Minibinder design against a putative acetyltransferase from Bacilli

Target sequence: MIKKLENMDSELIEKISYIWLNSNLDAHDFIKRDYWVDNFTKVKTMFPDSTIYVYYADNQIVGFAGLYEQYIAGIFIIENYRNKGIGRLILERLKKDYNALNLHVYEKNQGAMRFYTKHHFEIRSKEFEAETQEYEYFMEWHSH

Starting binder: MEISPEEAKKIKKFKKKFKKALKKNEKELMKAGRKGKLREFIAKLMKKIGGNPESPRYFRIAARLVFSFAWKA

Predicted structure:
Amino acid sequence: MIKKLENMDSELIEKISYIWLNSNLDAHDFIKRDYWVDNFTKVKTMFPDSTIYVYYADNQIVGFAGLYEQYIAGIFIIENYRNKGIGRLILERLKKDYNALNLHVYEKNQGAMRFYTKHHFEIRSKEFEAETQEYEYFMEWHSH
Amino acid sequence: MEISPEEAKKIKKFKKKFKKALKKNEKELMKAGRKGKLREFIAKLMKKIGGNPESPRYFRIAARLVFSFAWKA
Repeated sequence: MIKKLENMDSELIEKISYIWLNSNLDAHDFIKRDYWVDNFTKVKTMFPDSTIYVYYADNQIVGFAGLYEQYIAGIFIIENYRNKGIGRLILERLKKDYNALNLHVYEKNQGAMRFYTKHHFEIRSKEFEAETQEYEYFMEWHSH
Repeated sequence: MEISPEEAKKIKKFKKKFKKALKKNEKELMKAGRKGKLREFIAKLMKKIGGNPESPRYFRIAARLVFSFAWKA
């Protein structure tokens, strides 16, 4: 079940922040672990200014998406619930609520690259990120 | 909505300047985030590098950079 959050308390922020951390550690093993740990506090400060969609299963949050306007800052799913179509369901809900969406994906995150390409996002540019020394793609989707 | 080669070059320059400024102002970013004042932070940082925060296109670009910088997804 997907819910667009109207407000966030500190307990909810803590839960999604650990999902954020663990998901990035899992997806981006080509980037030093300390990079994500060092950014943990920073990302938590961004959640109040973000639009958050949460996916509930088995009485717990198992995934979420964070956005600013039409920009998807990320879609994150806990390990045991991956590859079960949850990412697709979240993205379908976003496409229902938005007429255009965009994001960045690391080139080496092949799973995310395949996922967004399959769901009709197109690459618009390739960008080098100096802090990680990795390439990213900027990708967009439009409803028509 | 097609952008010219000249405008694309201006956008690239803006992104480079804004990313540098963002990294130098990370503590202020975190302070603004805790206060729910990220839009004000973005506008202020744009002004610091000679940008126009009243430009919807450039403001959206800056906001994406801030959220990409913070979220890294």

Every structure and effect on binding described here came from computation, not from experiment.

The first design, S68H, was predicted to make a better binder. Ser68, in the binder's third helix, had only grazed the target's Tyr71, His104 and Glu136. Histidine packed against them and hydrogen-bonded to Glu136, so its larger polar ring probably filled space that serine could not reach. The mutation was kept.

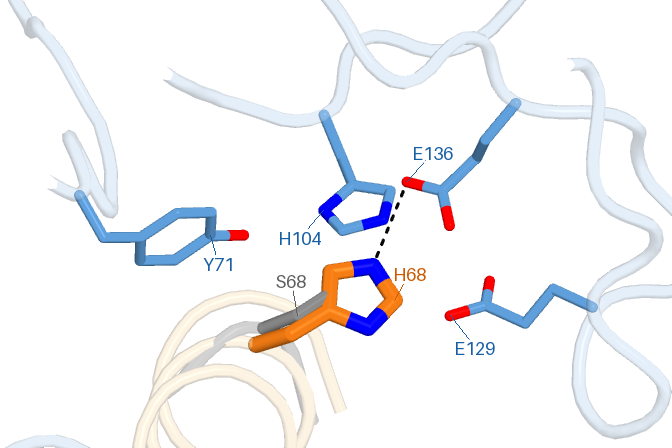
S68H, with the old side chain in gray, the new one in orange and the target's Tyr71, His104, Glu129 and Glu136 in blue. Throughout, dashed lines are the polar contacts of just the one model drawn; a bond that most other predictions lack is treated as absent in the text.

R34E, modeled next, appeared to leave binding essentially unaffected. Arginine and glutamate at this first-helix position both rested against the target's Thr45, suggesting that charge mattered little to the contact. Arg34 stayed.

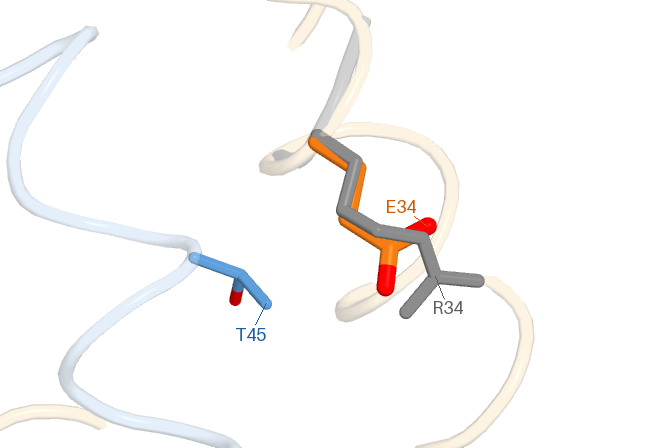
R34E beside the target's Thr45.

Following E26W/A70I, the binder was expected to bind much more weakly, and the pair was dropped. Glu26, in the first helix, had formed a salt bridge with the target's Lys42, while Ala70, in the third, had sat against the target's Lys42 and Met46. The mutant could not be placed reliably on the target. Losing the salt bridge or crowding the alanine's site could each have been responsible.

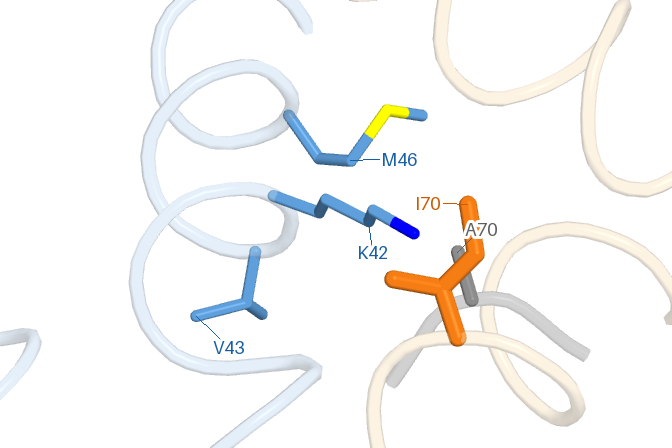
A70I with the target's Lys42, Val43 and Met46.

Binding was evaluated for L29Y/R64V, which neither helped nor hurt appreciably in the prediction. In the first helix, Tyr29 packed against the target's Lys42 and Met46, which leucine had hardly reached, and hydrogen-bonded to the Lys42 backbone. In the third helix, Val64 kept arginine's contact with the target's Tyr71 but lost the one with Phe138. Gains and losses may have canceled, and neither mutation was retained.

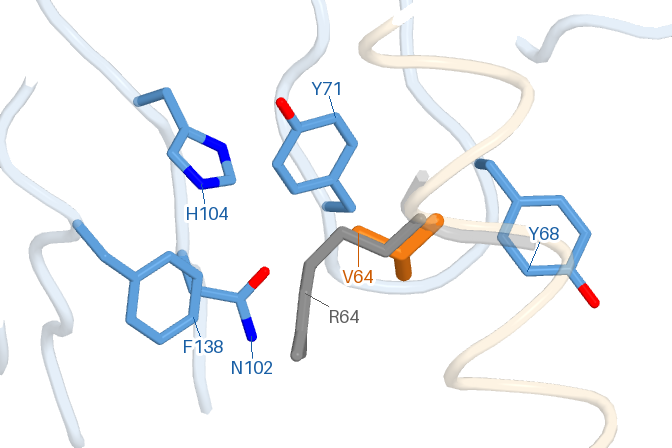
R64V with the target's Tyr68, Tyr71, Asn102, His104 and Phe138.

With K72E, the binder was predicted to hold the target more loosely. Lys72, in the binder's C-terminal tail, had hydrogen-bonded through its backbone to the target's Tyr35 and had also bonded to the backbone of the target's His104. Glutamate lost these bonds and brought a negative charge close to the target's Glu136, a likely source of repulsion. It was not kept.

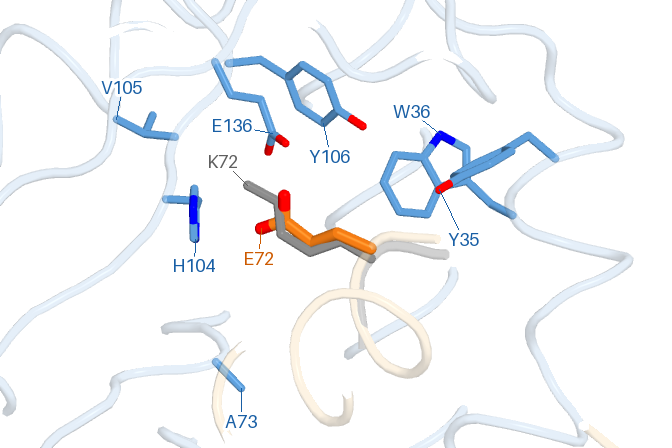
K72E near the target's Tyr35, Trp36, His104 and Glu136.

L29M made predicted binding stronger. Methionine settled against the target's Lys42, where leucine had made only glancing contact, perhaps because an unbranched chain could lie along the lysine's hydrocarbon stem. The binder's Met30 also gained contact with the target's Thr45, and its Leu38 gained a backbone hydrogen bond to the target's Asp49. The best design so far now carried S68H and L29M.

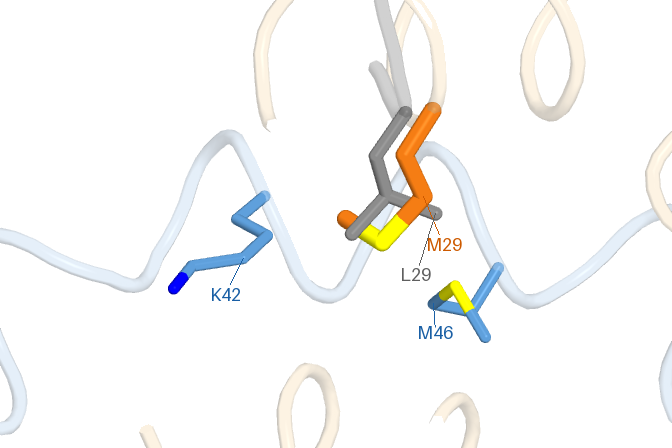
L29M with the target's Lys42 and Met46.

G33N/F67Y made for a far worse binder in the model. Gly33, in the first helix, had lain lightly against the target's Thr45, Pro48 and Asp49, and asparagine added a hydrogen bond to the Thr45 backbone. In the third helix, Tyr67 kept most of phenylalanine's packing, with the target's Met46, Ser50, Tyr68 and Tyr71, and bonded to the Asp49 backbone. However, the binder's Met30, Arg34 and Leu38 each lost a contact. The added bulk may have displaced them, though neither mutation could be singled out. Both were discarded.

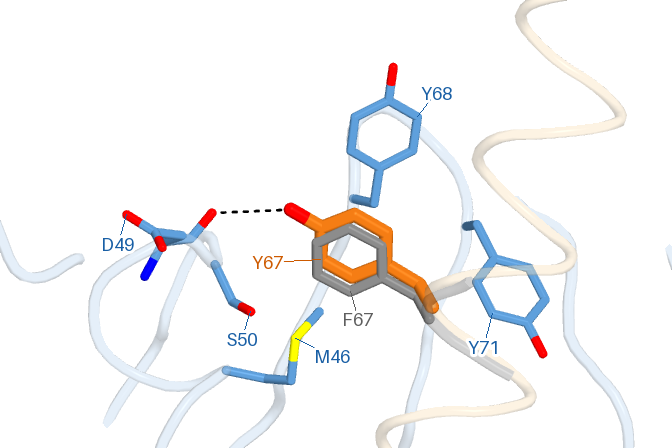
F67Y among the target's Met46, Asp49, Ser50, Tyr68 and Tyr71.

F67E appeared to impair predicted binding severely, leaving no dependable model of the complex. The binder's Phe67 had been nestled among the target's Met46, Asp49, Ser50, Tyr68 and Tyr71. Glutamate would have removed that aromatic packing and put a negative charge beside Asp49, which plausibly accounted for the loss. Phenylalanine remained.

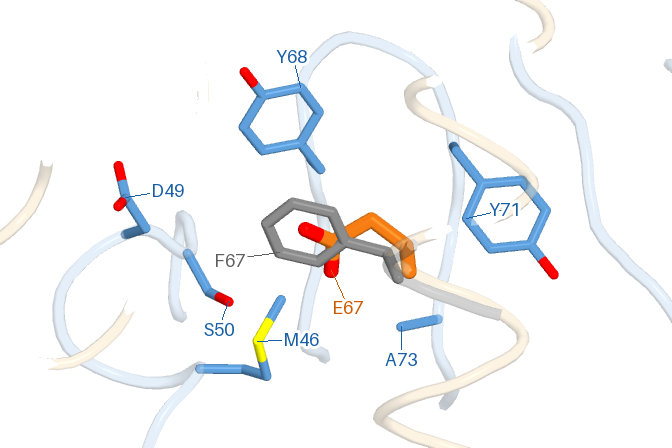
F67E with the target's Met46, Asp49, Tyr68 and Tyr71.

Following A70R, the binder was computed to bind more weakly. Alanine had touched the target's Lys42 and Met46, whereas arginine reached a different patch, packing and hydrogen-bonding with the target's Tyr106 and forming a salt bridge with Glu136. Meanwhile the binder's Phe67, Phe69 and Trp71 lost packing with the target's Ser50, Lys42 and Trp20, respectively. The long side chain seemed to have been accommodated by shifting the binder at its neighbors' expense, and it was set aside.

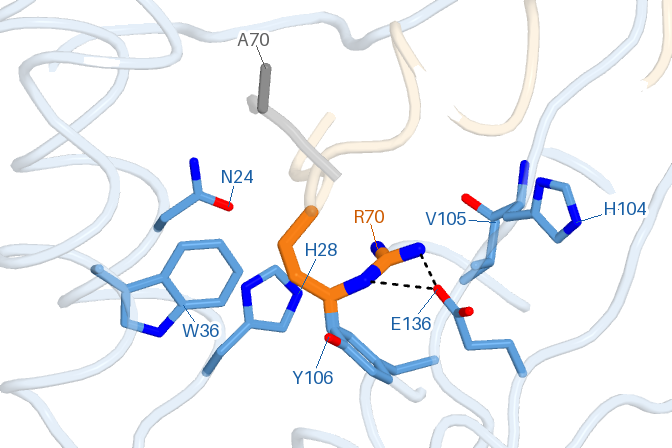
A70R, with the old binder laid onto the new pose, near the target's Trp36, His104, Tyr106 and Glu136.

K37R did little to help or hurt predicted binding. Both lysine and arginine at this second-helix position only brushed the target's Asp49, so the exchange preserved the charge and added no real contact. Lys37 was left in place.

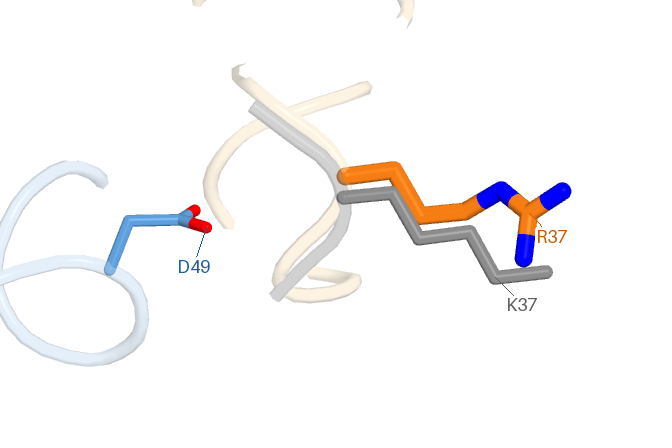
K37R beside the target's Asp49.

Once L38R/H68R was introduced, the binder was expected to bind far more loosely, and its position on the target became uncertain. Leu38, in the second helix, had packed against the target's Met46 and Asp49 and made a backbone hydrogen bond to Asp49. The binder's His68 had packed against the target's Tyr71 and His104 and bonded to Glu136. Despite the acidic residues nearby, arginine may have fitted one or both sites poorly. The pair was not carried forward.

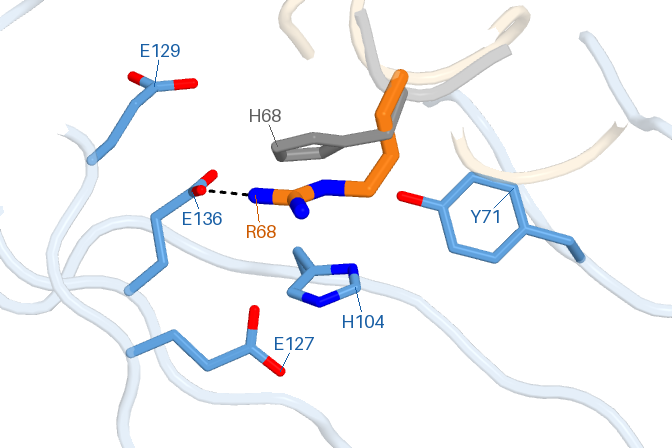
H68R with the target's Tyr71, His104, Glu127, Glu129 and Glu136.

V66D made predicted binding much weaker, with no trustworthy placement of the binder. Val66, in the third helix, had scarcely touched the target's Met46, so lost contacts did not explain the result. Aspartate may have destabilized the helix or been costly to bury. Valine was retained.

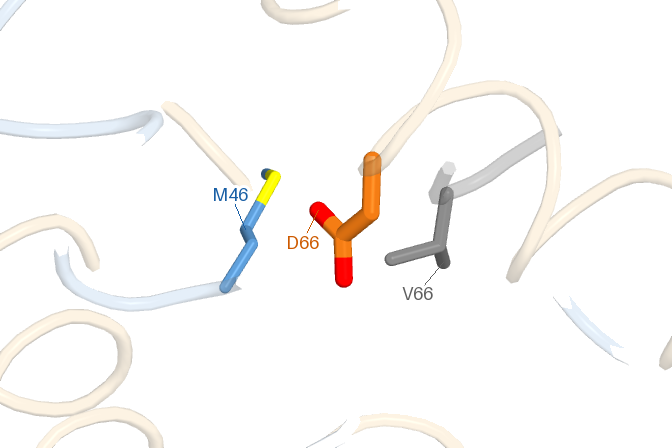
V66D next to the target's Met46.

K72G was predicted to make a better binder. In the model of the best design so far, the binder's Lys72 only skimmed the target's Tyr35, Trp36, Tyr106 and Glu129, and glycine made little contact either. The gains came nearby, where the backbone at the binder's Phe69 and Ala70 formed hydrogen bonds with the target's Asn39. Glycine's small size and flexibility probably let the end of the helix settle more favorably. K72G joined S68H and L29M.

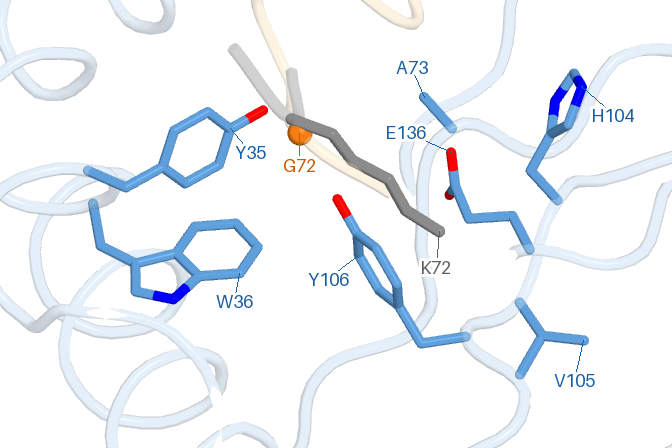
K72G near the target's Tyr35, Trp36, Tyr106 and Glu136.

F67D, as modeled, appeared to impair binding greatly and yielded no credible complex. Like glutamate before it, aspartate took away the ring that had packed against the target's Met46, Tyr68 and Tyr71, and would have set an acid near the target's Asp49. This reinforced the inference that the site suited a nonpolar ring, and Phe67 stayed.

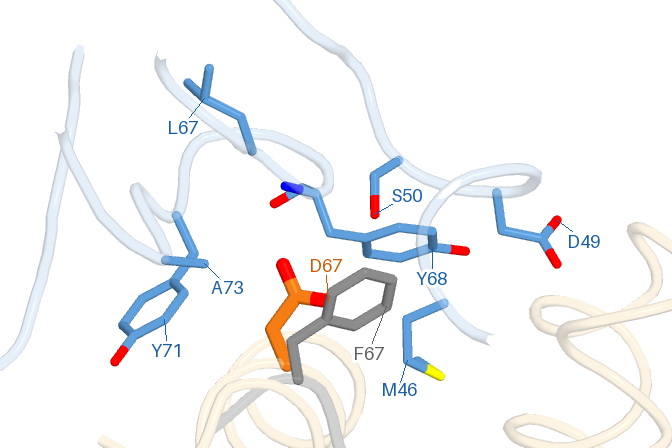
F67D among the target's Met46, Asp49, Ser50, Tyr68 and Tyr71.

Following G72L, the binder was predicted to bind much more weakly. Leucine made backbone hydrogen bonds with the target's Tyr35 and Tyr106, which glycine had only grazed, but the bonds from the binder's Phe69 and Ala70 to the target's Asn39 disappeared. A bulky, branched residue presumably forced the tail into a less favorable path. Glycine was kept.

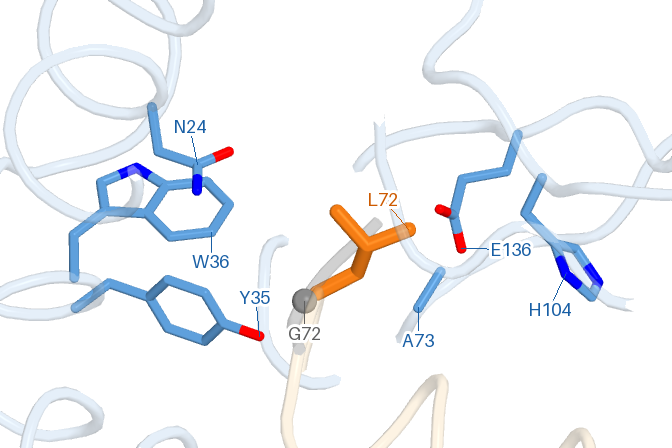
G72L with the target's Asn24, Tyr35, Trp36, His104 and Glu136.

Binding was evaluated for F69Y/A70G, which helped according to the prediction. Near the end of the third helix, Tyr69 kept phenylalanine's packing against the target's Lys42 and made a backbone hydrogen bond with it, while Gly70 touched the target's Lys42 and Met46 more lightly than alanine had. Neither retained its backbone bond to the target's Asn39, so those bonds were evidently dispensable. The binder's His68 gained packing with the target's Tyr71, and its Trp71 gained a hydrogen bond to the target's Ser50. The helix may have seated better, but the credit could not be divided between the mutations. Both were kept.

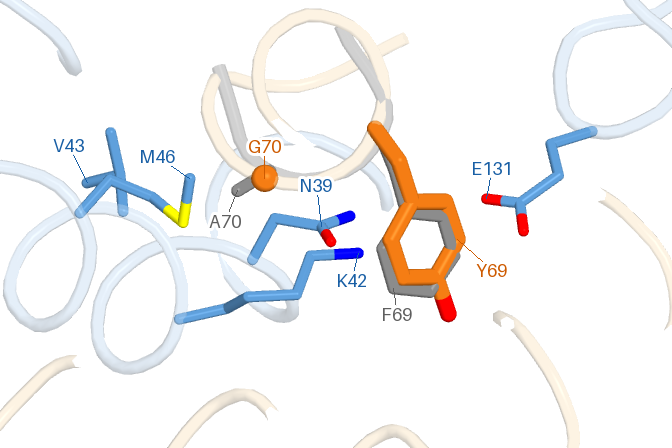
F69Y/A70G with the target's Asn39, Lys42, Val43, Met46 and Glu131.

The best design overall carried L29M/S68H/F69Y/A70G/K72G. It was predicted to bind far better than the starting binder, with a confidently modeled interface.

Final binder: MEISPEEAKKIKKFKKKFKKALKKNEKEMMKAGRKGKLREFIAKLMKKIGGNPESPRYFRIAARLVFHYGWGA

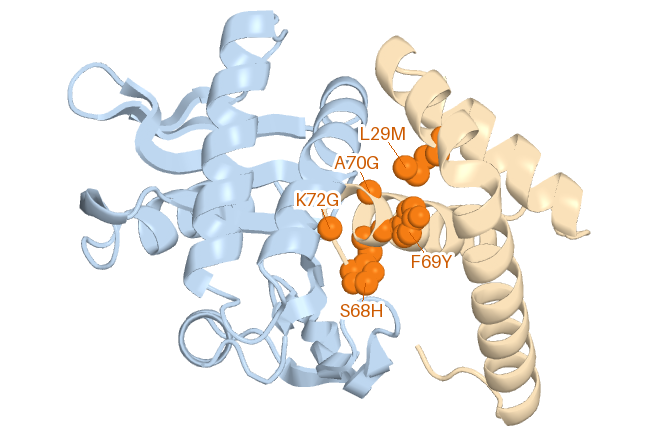
The final complex, with the target in pale blue, the binder in pale orange and the side chains that differ from the start as orange spheres.

The predictions favored an interface built around the binder's third helix. Its Trp71, never mutated, filled a largely hydrophobic pocket that included the target's Trp20, Val43, Met46, Phe47, Ile52, Phe64 and Phe76. Beside it, binder position 67 suited phenylalanine, against the target's Met46, Tyr68 and Tyr71, and position 68 suited histidine, which could both pack and hydrogen-bond to the target's Glu136. The best design had an aromatic residue at 69 and glycines at 70 and 72, although only the glycine at 72 was shown to help on its own.

The binder's other helices supplied nonpolar packing from Met29, Met30 and Leu38 along the target's Lys42, Thr45 and Met46. Its Lys15, Glu26 and Arg39 formed salt bridges with the target's Glu127, Lys42 and Glu69, respectively, while positions 34 and 37 tolerated the substitutions tried. The predictions argued against aspartate at binder position 66, either acid at 67, arginine at 70, and glutamate or leucine at 72. New hydrogen bonds or salt bridges brought no predicted benefit when they came at the cost of established packing.